Biochemist: What surface does the binder cover on this target, a pyridoxamine 5'-phosphate oxidase N-terminal domain-containing protein from Actinomycetes?

The target sequence is: MGAELDRLAAEKYLVLTTFRKSGVAVPTPVWAARDGDELVVWSARKAGKVKRIRNSGRVELTACDARGKRTHGGTVPGTARLLDDEGSQRARDTIKRKYGLVGHVSMFFSELRGKDRTIGIAVTLEE

The starting minibinder, 85 residues long, is: HSEDDEELSEEEEKEDQRRMEEHRKYVVPHYERLERISEKLKEVARMAKASGGGGLGDPEALAKFKAALAELLQTMKEMAKLPPQ

Predicted structure:
């Protein structure tokens, strides 16, 4: 149960797979960090994954390299939901803490462009 | 269920793929550069800790710190110029 959460939360990069209504899988690389019993993901609001999650919370997570091209370990199914402004701010803060310098600099520029351009996603793993 | 009916059009899926590829091409290299700078700063910290002169009083540690800071500032200048896509 928590072993998969622990394993995925320890990874630097994950592929978050979302699904079109047709069932076609769309893998996208993401940053993710643990928040309690869930993972939180930080995403551009315009990203297709956000619209796909609005249609269906079904997702899968798999560990990957920095570019999202090579995966390792098992794929874990989960349920995603889009977070409101308060939840999105907590997700940004949680991600920033995990990713150190890279997170702080990246979020600095993201926030200069407007916090409304990004959204947090919470993923509860199935098991 | 009506709020869940909308699906990305073929054009919207194409645009989403374009955004992902642009992110990979223009943004991810800066993340990789920041990661390398972070490792250099960790090395400076190790050097400063090991130094008999204490902290950044060690000239070699100070020089490496200044170099890493310059790289960071340059990376941030480049990131500031990225288009808002």
């Amino acid at each position: 149960m928590g072993a998969e959460l622990d394993r995925l939360a320890a990874e630097k990069y994950l592929v978050l797979t979302t699904f079109r209504k047709s069932g076609v899988a769309v893998p996208t690389p993401v940053w993710a960090a643990r928040d309690g019993d869930e993972l939180v993901v930080w995403s551009a609001r315009k990203a297709g994954k956000v619209k796909r999650i609005r249609n269906s919370g079904r997702v899968e997570l798999t560990a990957c390299d920095a570019r999202g091209k090579r995966t390792h370990g098992g794929t874990v199914p989960g349920t995603a939901r889009l977070l409101d402004d308060e939840g999105s701010q907590r997700a940004r803060d949680t991600i920033k803490r995990k990713y150190g310098l890279v997170g702080h600099v990246s979020m600095f520029f993201s926030e200069l462009r407007g916090k409304d351009r990004t959204i947090g996603i919470a993923v509860t793993l199935e098991e | 269920h009506s709020e869940d009916d909308e699906e990305l059009s073929e054009e919207e899926e194409k645009e989403d793929q374009r955004r992902m590829e642009e992110h990979r091409k223009y943004v991810v290299p800066h993340y990789e550069r920041l990661e390398r700078i972070s490792e250099k700063l960790k090395e400076v910290a190790r050097m400063a800790k090991a130094s008999g002169g204490g902290g950044l009083g060690d000239p070699e540690a100070l020089a490496k710190f200044k170099a890493a800071l310059a790289e960071l500032l340059q990376t941030m200048k480049e990131m500031a110029k990225l288009p808002p896509q």

Structural biologist: It covers a basic stretch that includes target R20, K49, K51 and R52, passes the loop bearing R67 and K69, and reaches a hydrophobic patch around W31, L101, V102, V105 and F109. The binder's first helix spans these regions, and its second helix joins it at the hydrophobic end. All structures and binding outcomes here are computed predictions, not laboratory measurements.

Biochemist: The first trial is E6->Q, in the binder's opening loop. What happens?

Structural biologist: The modelled interface is essentially unchanged. Glutamate only grazes target K21 and K51, and glutamine grazes K21, so the charge seems to contribute little. The starting sequence remains the working design.

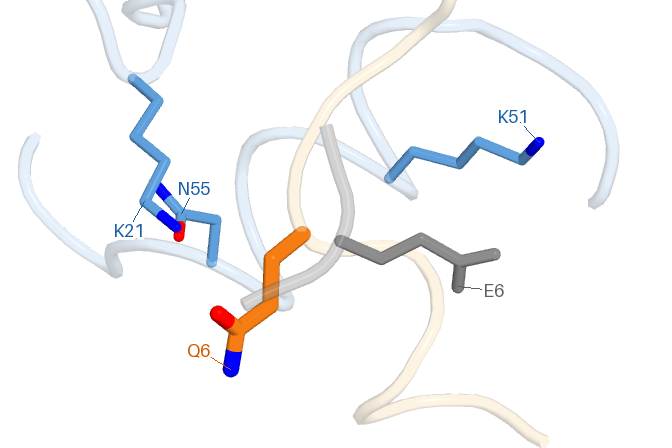
E6->Q near target K21, K51 and N55, with the old side chain gray, the new one orange and target residues blue. These views use one predicted model apiece and draw its polar contacts as dashes; some don't hold up in repeat predictions, and the text doesn't count them.

Biochemist: What about R24->E, in the first helix?

Structural biologist: The modelled interface holds level, and the substitution is not kept. Arginine lies against target K69, a like charge, while its backbone hydrogen bonds to target R67. Glutamate forms a salt bridge with K69 and rests against R67, but binder R19 loses touch with target K46. The gains and losses may cancel.

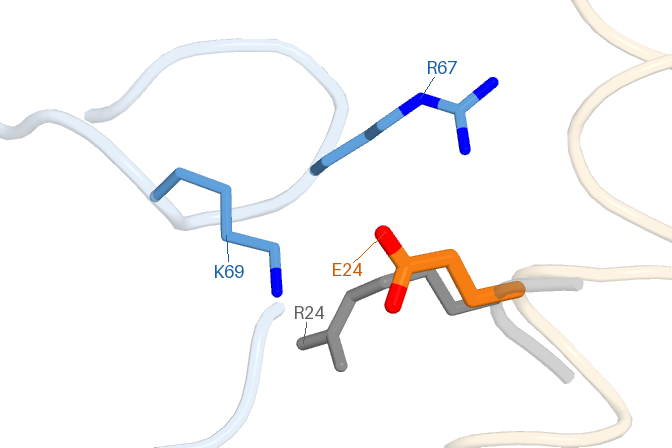
R24->E beside target R67 and K69.

Biochemist: And M20->E, one helical turn earlier?

Structural biologist: The modelled interface improves. Glutamate keeps methionine's contact with target T28 and adds a salt bridge to target K49, so it probably suits this basic surface by offering similar reach with a complementary charge. Elsewhere, binder E10 pairs with target R20, while a hydrogen bond to target K21 and the contact with K46 disappear. E20 enters the working design.

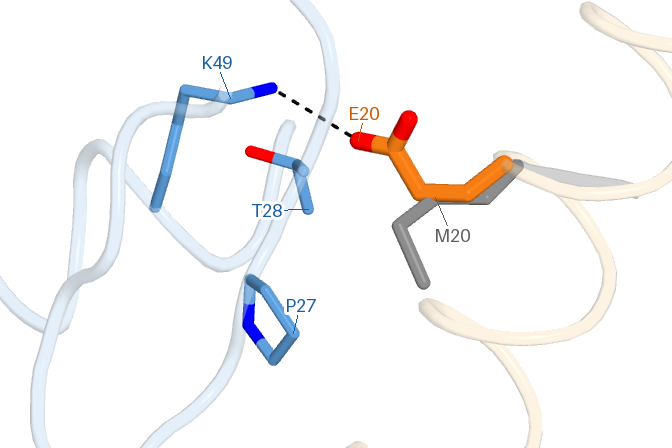
M20->E with target P27, T28 and K49.

Biochemist: How does E20->W fare at that same position?

Structural biologist: With tryptophan, the modelled interface deteriorates. The ring lies against target P29, giving up both T28 and the salt bridge to K49. Bulk apparently cannot replace a well-placed charge, and glutamate stays.

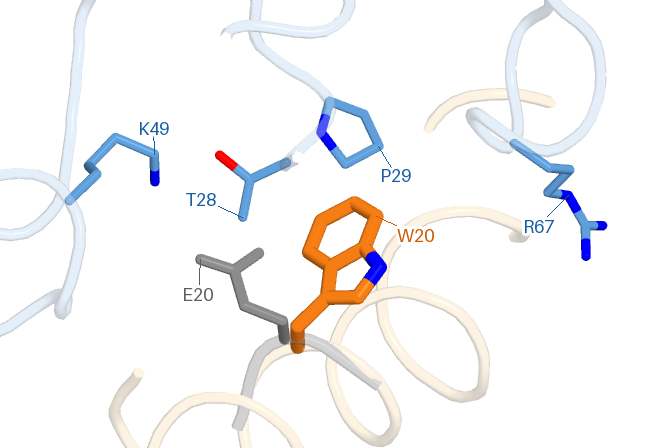
E20->W among target T28, P29, K49 and R67.

Biochemist: What does E13->Y do, early in the first helix?

Structural biologist: It leaves the modelled interface about where it was. Salt bridges to target R20 and R52 give way to ring contacts with R20 and V26, while binder E7 and L8 gain hydrogen bonds to target K21 and R20, respectively. That looks like an even trade, and the working design retains E13.

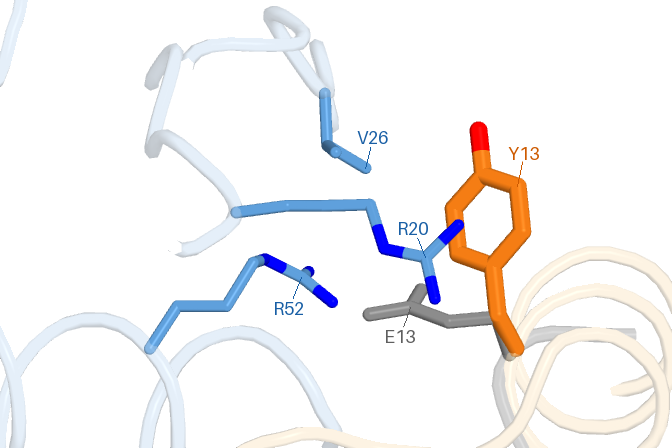
E13->Y with target R20, V26 and R52.

Biochemist: Farther along that helix, what comes of Y31->W?

Structural biologist: This substitution improves the modelled interface and is carried forward. Both rings touch the target's W31 and V102, but tryptophan reaches target Y13 in place of S106. Its larger surface plausibly fits this aromatic corner better.

Other contacts move too. Binder R24 settles against target P29 and hydrogen bonds to its backbone, and binder E21 pairs with target K69. Binder E32 loses its salt bridge to target R67, and binder E35 its hydrogen bond to target Y13.

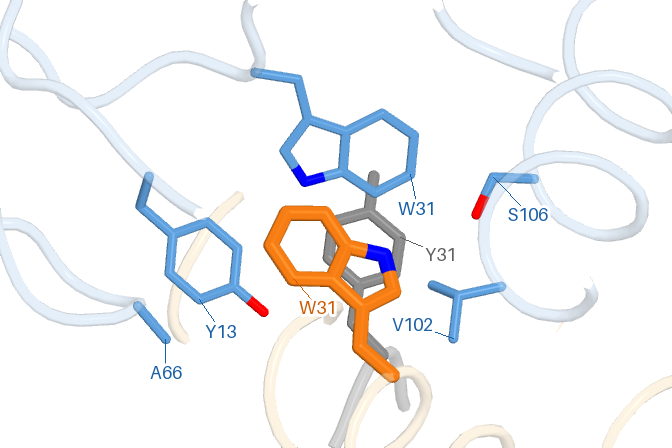
Binder Y31->W with target Y13, W31, V102 and S106.

Biochemist: And I37->Y, also in the first helix?

Structural biologist: The modelled interface deteriorates sharply. Isoleucine sits against target L101, whereas the tyrosine variant cannot be placed reliably on the target. A longer, polar-tipped ring may not fit there, though there are no dependable new contacts to show it. I37 stays.

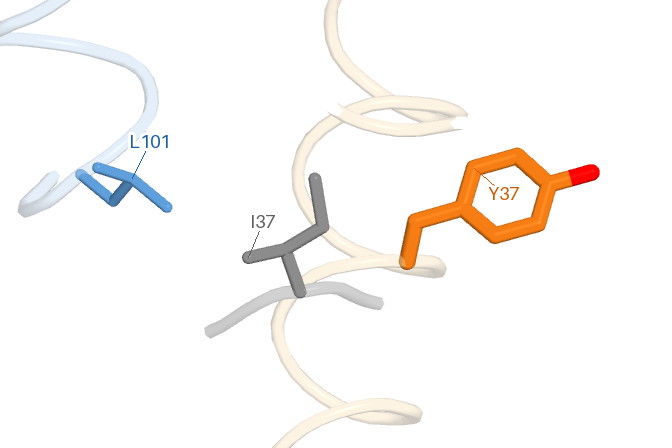
I37->Y beside target L101.

Biochemist: Back at binder position 24, what is the result of R24->K?

Structural biologist: A large deterioration of the modelled interface, so arginine is retained. Lysine touches target R67 but loses arginine's packing and backbone hydrogen bond at target P29. Binder E21 also parts from target K69, although binder E32 regains R67. Positive charge alone is evidently insufficient, and the P29 contact, absent when glutamate was tried, may now matter.

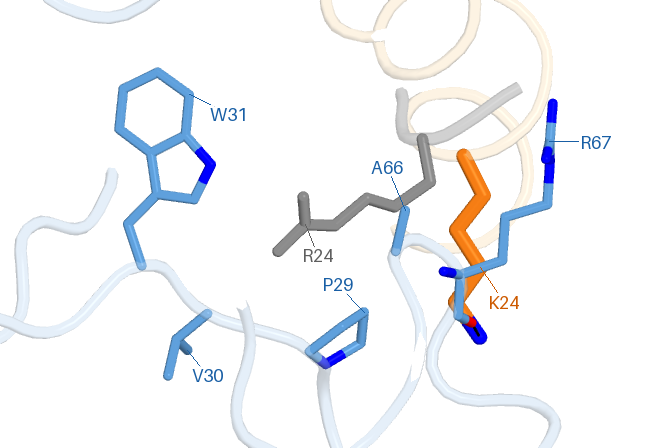
R24->K with target P29, A66 and R67.

Biochemist: What follows from L8->E, in the opening loop?

Structural biologist: The modelled interface deteriorates severely, and L8 stays. Leucine leans on target K51, and with glutamate no trustworthy binding arrangement emerges. An acid might seem a natural partner for lysine, but lysine also has a long hydrocarbon stem, which may be what leucine exploits.

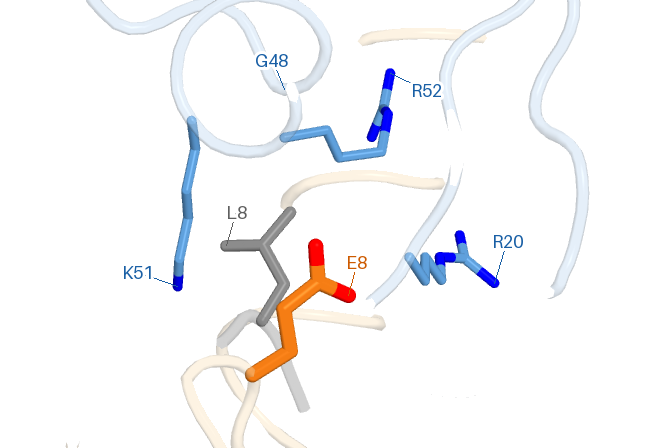
L8->E near target R20, G48, K51 and R52.

Biochemist: How about L34->G, in the first helix?

Structural biologist: Here the modelled interface deteriorates greatly. Leucine nestles against target V102 and V105, while glycine scarcely reaches V102. The binder shifts: its E13 and E20 lose salt bridges to target R52 and K49, and its D16 leaves target G48 for R20. Removing hydrophobic surface probably costs an anchor, and glycine may also loosen the helix. The working design keeps leucine.

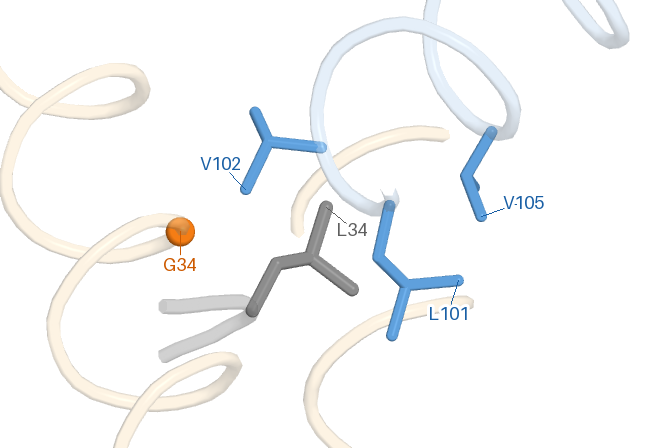
L34->G facing target L101, V102 and V105.

Biochemist: What happens with Y26->L, in the same helix?

Structural biologist: The modelled interface improves, and L26 joins the working design. Neither residue makes a lasting contact with the target. Binder R24 and K25 come to rest against target R67, which puts like charges close together, and binder E13 loses its salt bridge to target R20. These contacts do not readily explain the gain, so the effect may be indirect.

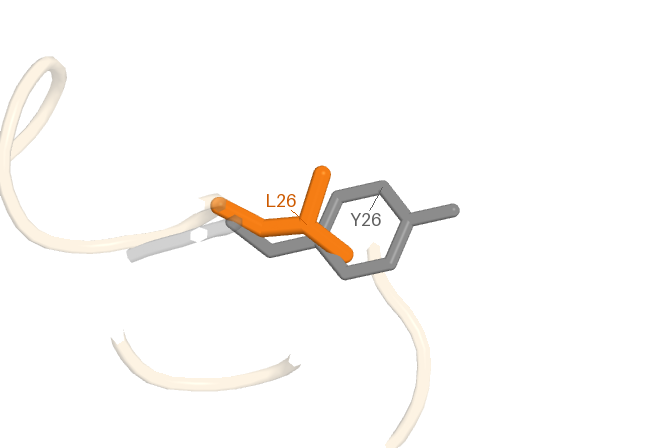
Y26->L, with no target residue close enough to be drawn.

Biochemist: And the trial of R24->I?

Structural biologist: There is no appreciable change in the modelled interface, so R24 remains. Isoleucine gives up the hydrogen bonds to the backbone of target P29 and A66 but still lies against P29 and R67. Since lysine loses P29 and fares much worse, packing there may count for more than hydrogen bonding, though the two trials start from different working designs.

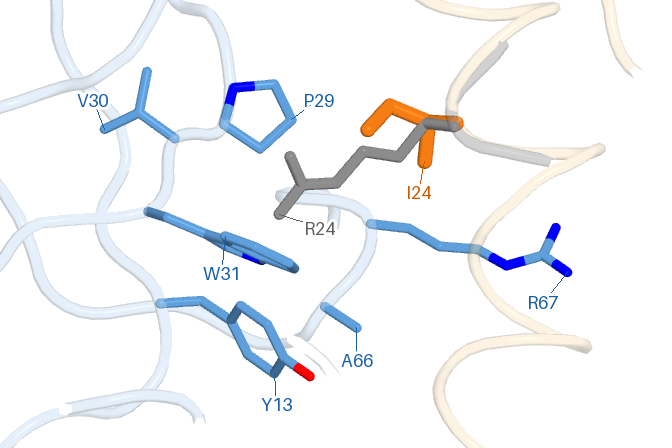
R24->I with target P29, A66 and R67 among the surrounding residues.

Biochemist: What does D16->E give, in the first helix?

Structural biologist: Much the same modelled interface. Both acids hydrogen bond to the backbone of target G48, but the longer one loses the salt bridge to target R52. Nearby contacts reshuffle, perhaps in compensation: binder E13 replaces E10 as a salt-bridge partner of target R20, and binder L8 meets G48. Aspartate stays.

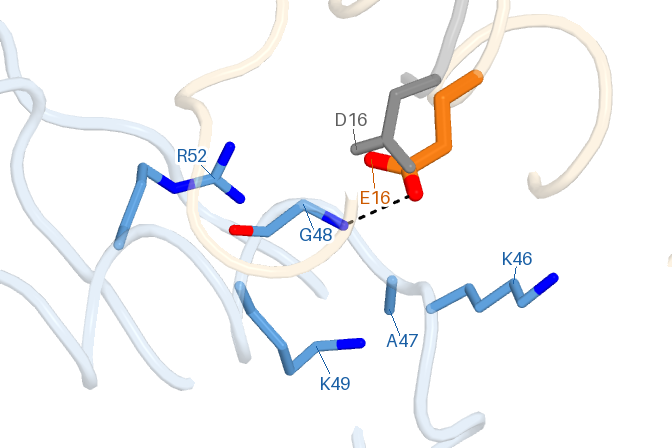
D16->E near target G48, K49 and R52.

Biochemist: How does binder W31->F turn out?

Structural biologist: The modelled interface deteriorates, so tryptophan is kept. Phenylalanine still meets target W31 and V102 but misses Y13. Binder E20 also loses contact with target T28, and binder R24 its hydrogen bond to target P29. Of the three aromatics tried, only tryptophan reaches Y13, which supports the idea that its extra span is useful.

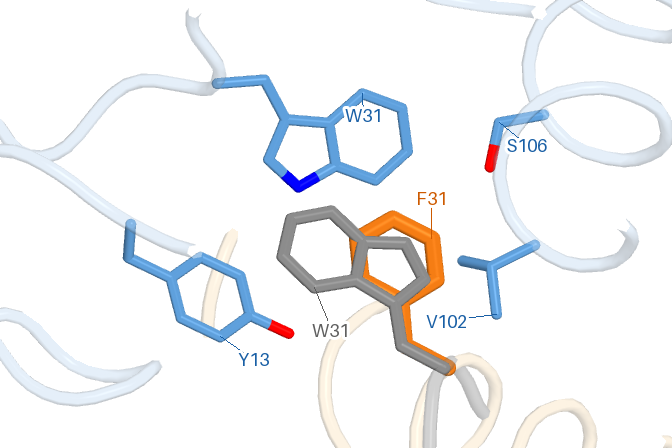
Binder W31->F with target Y13, W31, V102 and S106.

Biochemist: What about E3->D, near the binder's N terminus?

Structural biologist: The modelled interface neither improves nor deteriorates noticeably. Glutamate has no persistent partner, and the aspartate variant makes a hydrogen bond from its backbone to target K51. A bond from a presumably mobile loop may be worth little, and the substitution is not adopted.

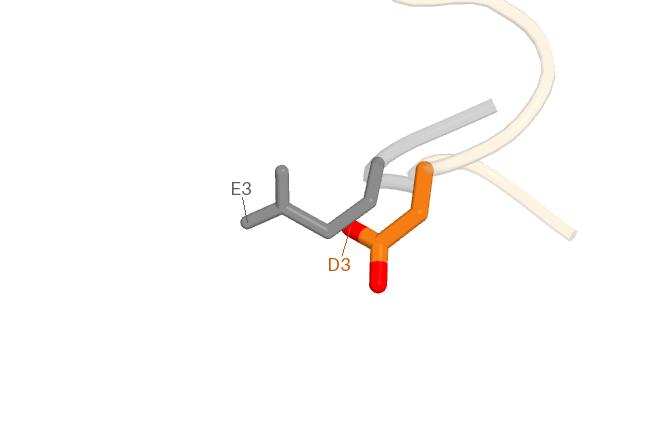
E3->D, with no target residue near enough to be drawn.

Biochemist: And L82->K, in the loop after the second helix?

Structural biologist: That makes the modelled interface deteriorate. Leucine's backbone hydrogen bonds to target R113, whereas lysine holds no stable contact. Binder P84 and Q85 also come away from target R113 and A44, although binder E13 regains its salt bridge to target R20. A positive charge near R113 may displace the tail, or leucine may help shape it. L82 stays.

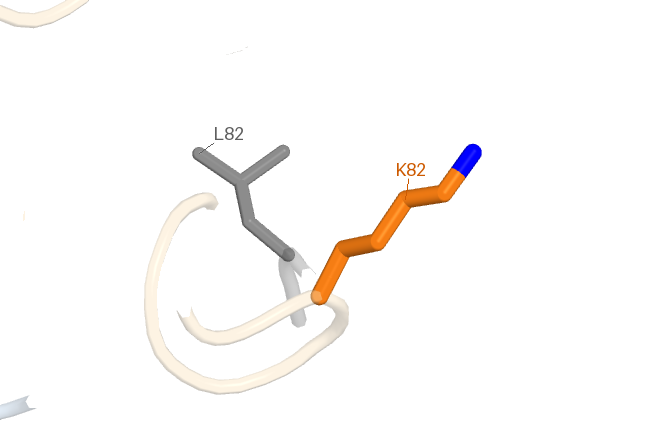
L82->K, shown without target residues because none is close enough.

Biochemist: Which design is best overall?

Structural biologist: The one carrying M20->E, Y31->W and Y26->L. Its modelled interface is greatly improved over the start and is predicted with confidence.

Its sequence is: HSEDDEELSEEEEKEDQRREEEHRKLVVPHWERLERISEKLKEVARMAKASGGGGLGDPEALAKFKAALAELLQTMKEMAKLPPQ

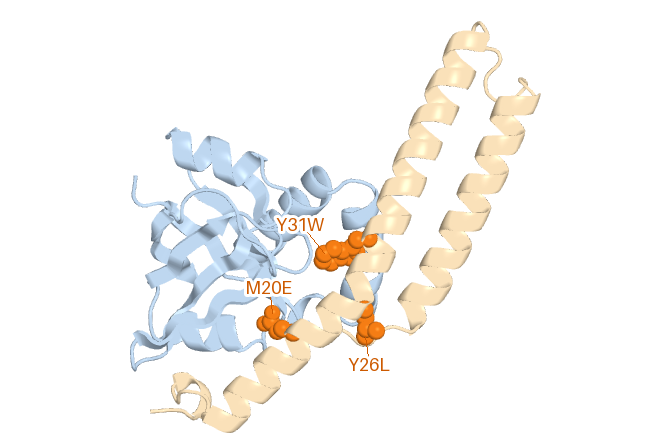
The whole final complex, with the target pale blue, the binder pale orange and the substituted side chains E20, L26 and W31 as orange spheres.

Biochemist: So what does this target want from a binder?

Structural biologist: At the hydrophobic end, the predictions favor tryptophan at binder position 31, spanning target Y13, W31 and V102, and aliphatic side chains at 34 and 37 against target L101, V102 and V105. Binder L72, M76, M79 and A80 extend that coverage toward target F109, though no trial tests them.

Along the basic stretch, they favor glutamate at binder position 20 to pair with target K49, while the acids at 13 and 16 tolerate the changes tried. Binder position 24 does well with arginine or isoleucine lying against target P29. Leucine is preferred at binder positions 8 and 82 in the loops, and at 26, away from direct contact.

In the binder, the predictions disfavor tryptophan at 20, smaller rings at 31, glycine at 34, tyrosine at 37 and lysine at 24 or 82. They also disfavor glutamate at 8: even on a basic surface, an added acid may not repay the hydrophobic contact it replaces.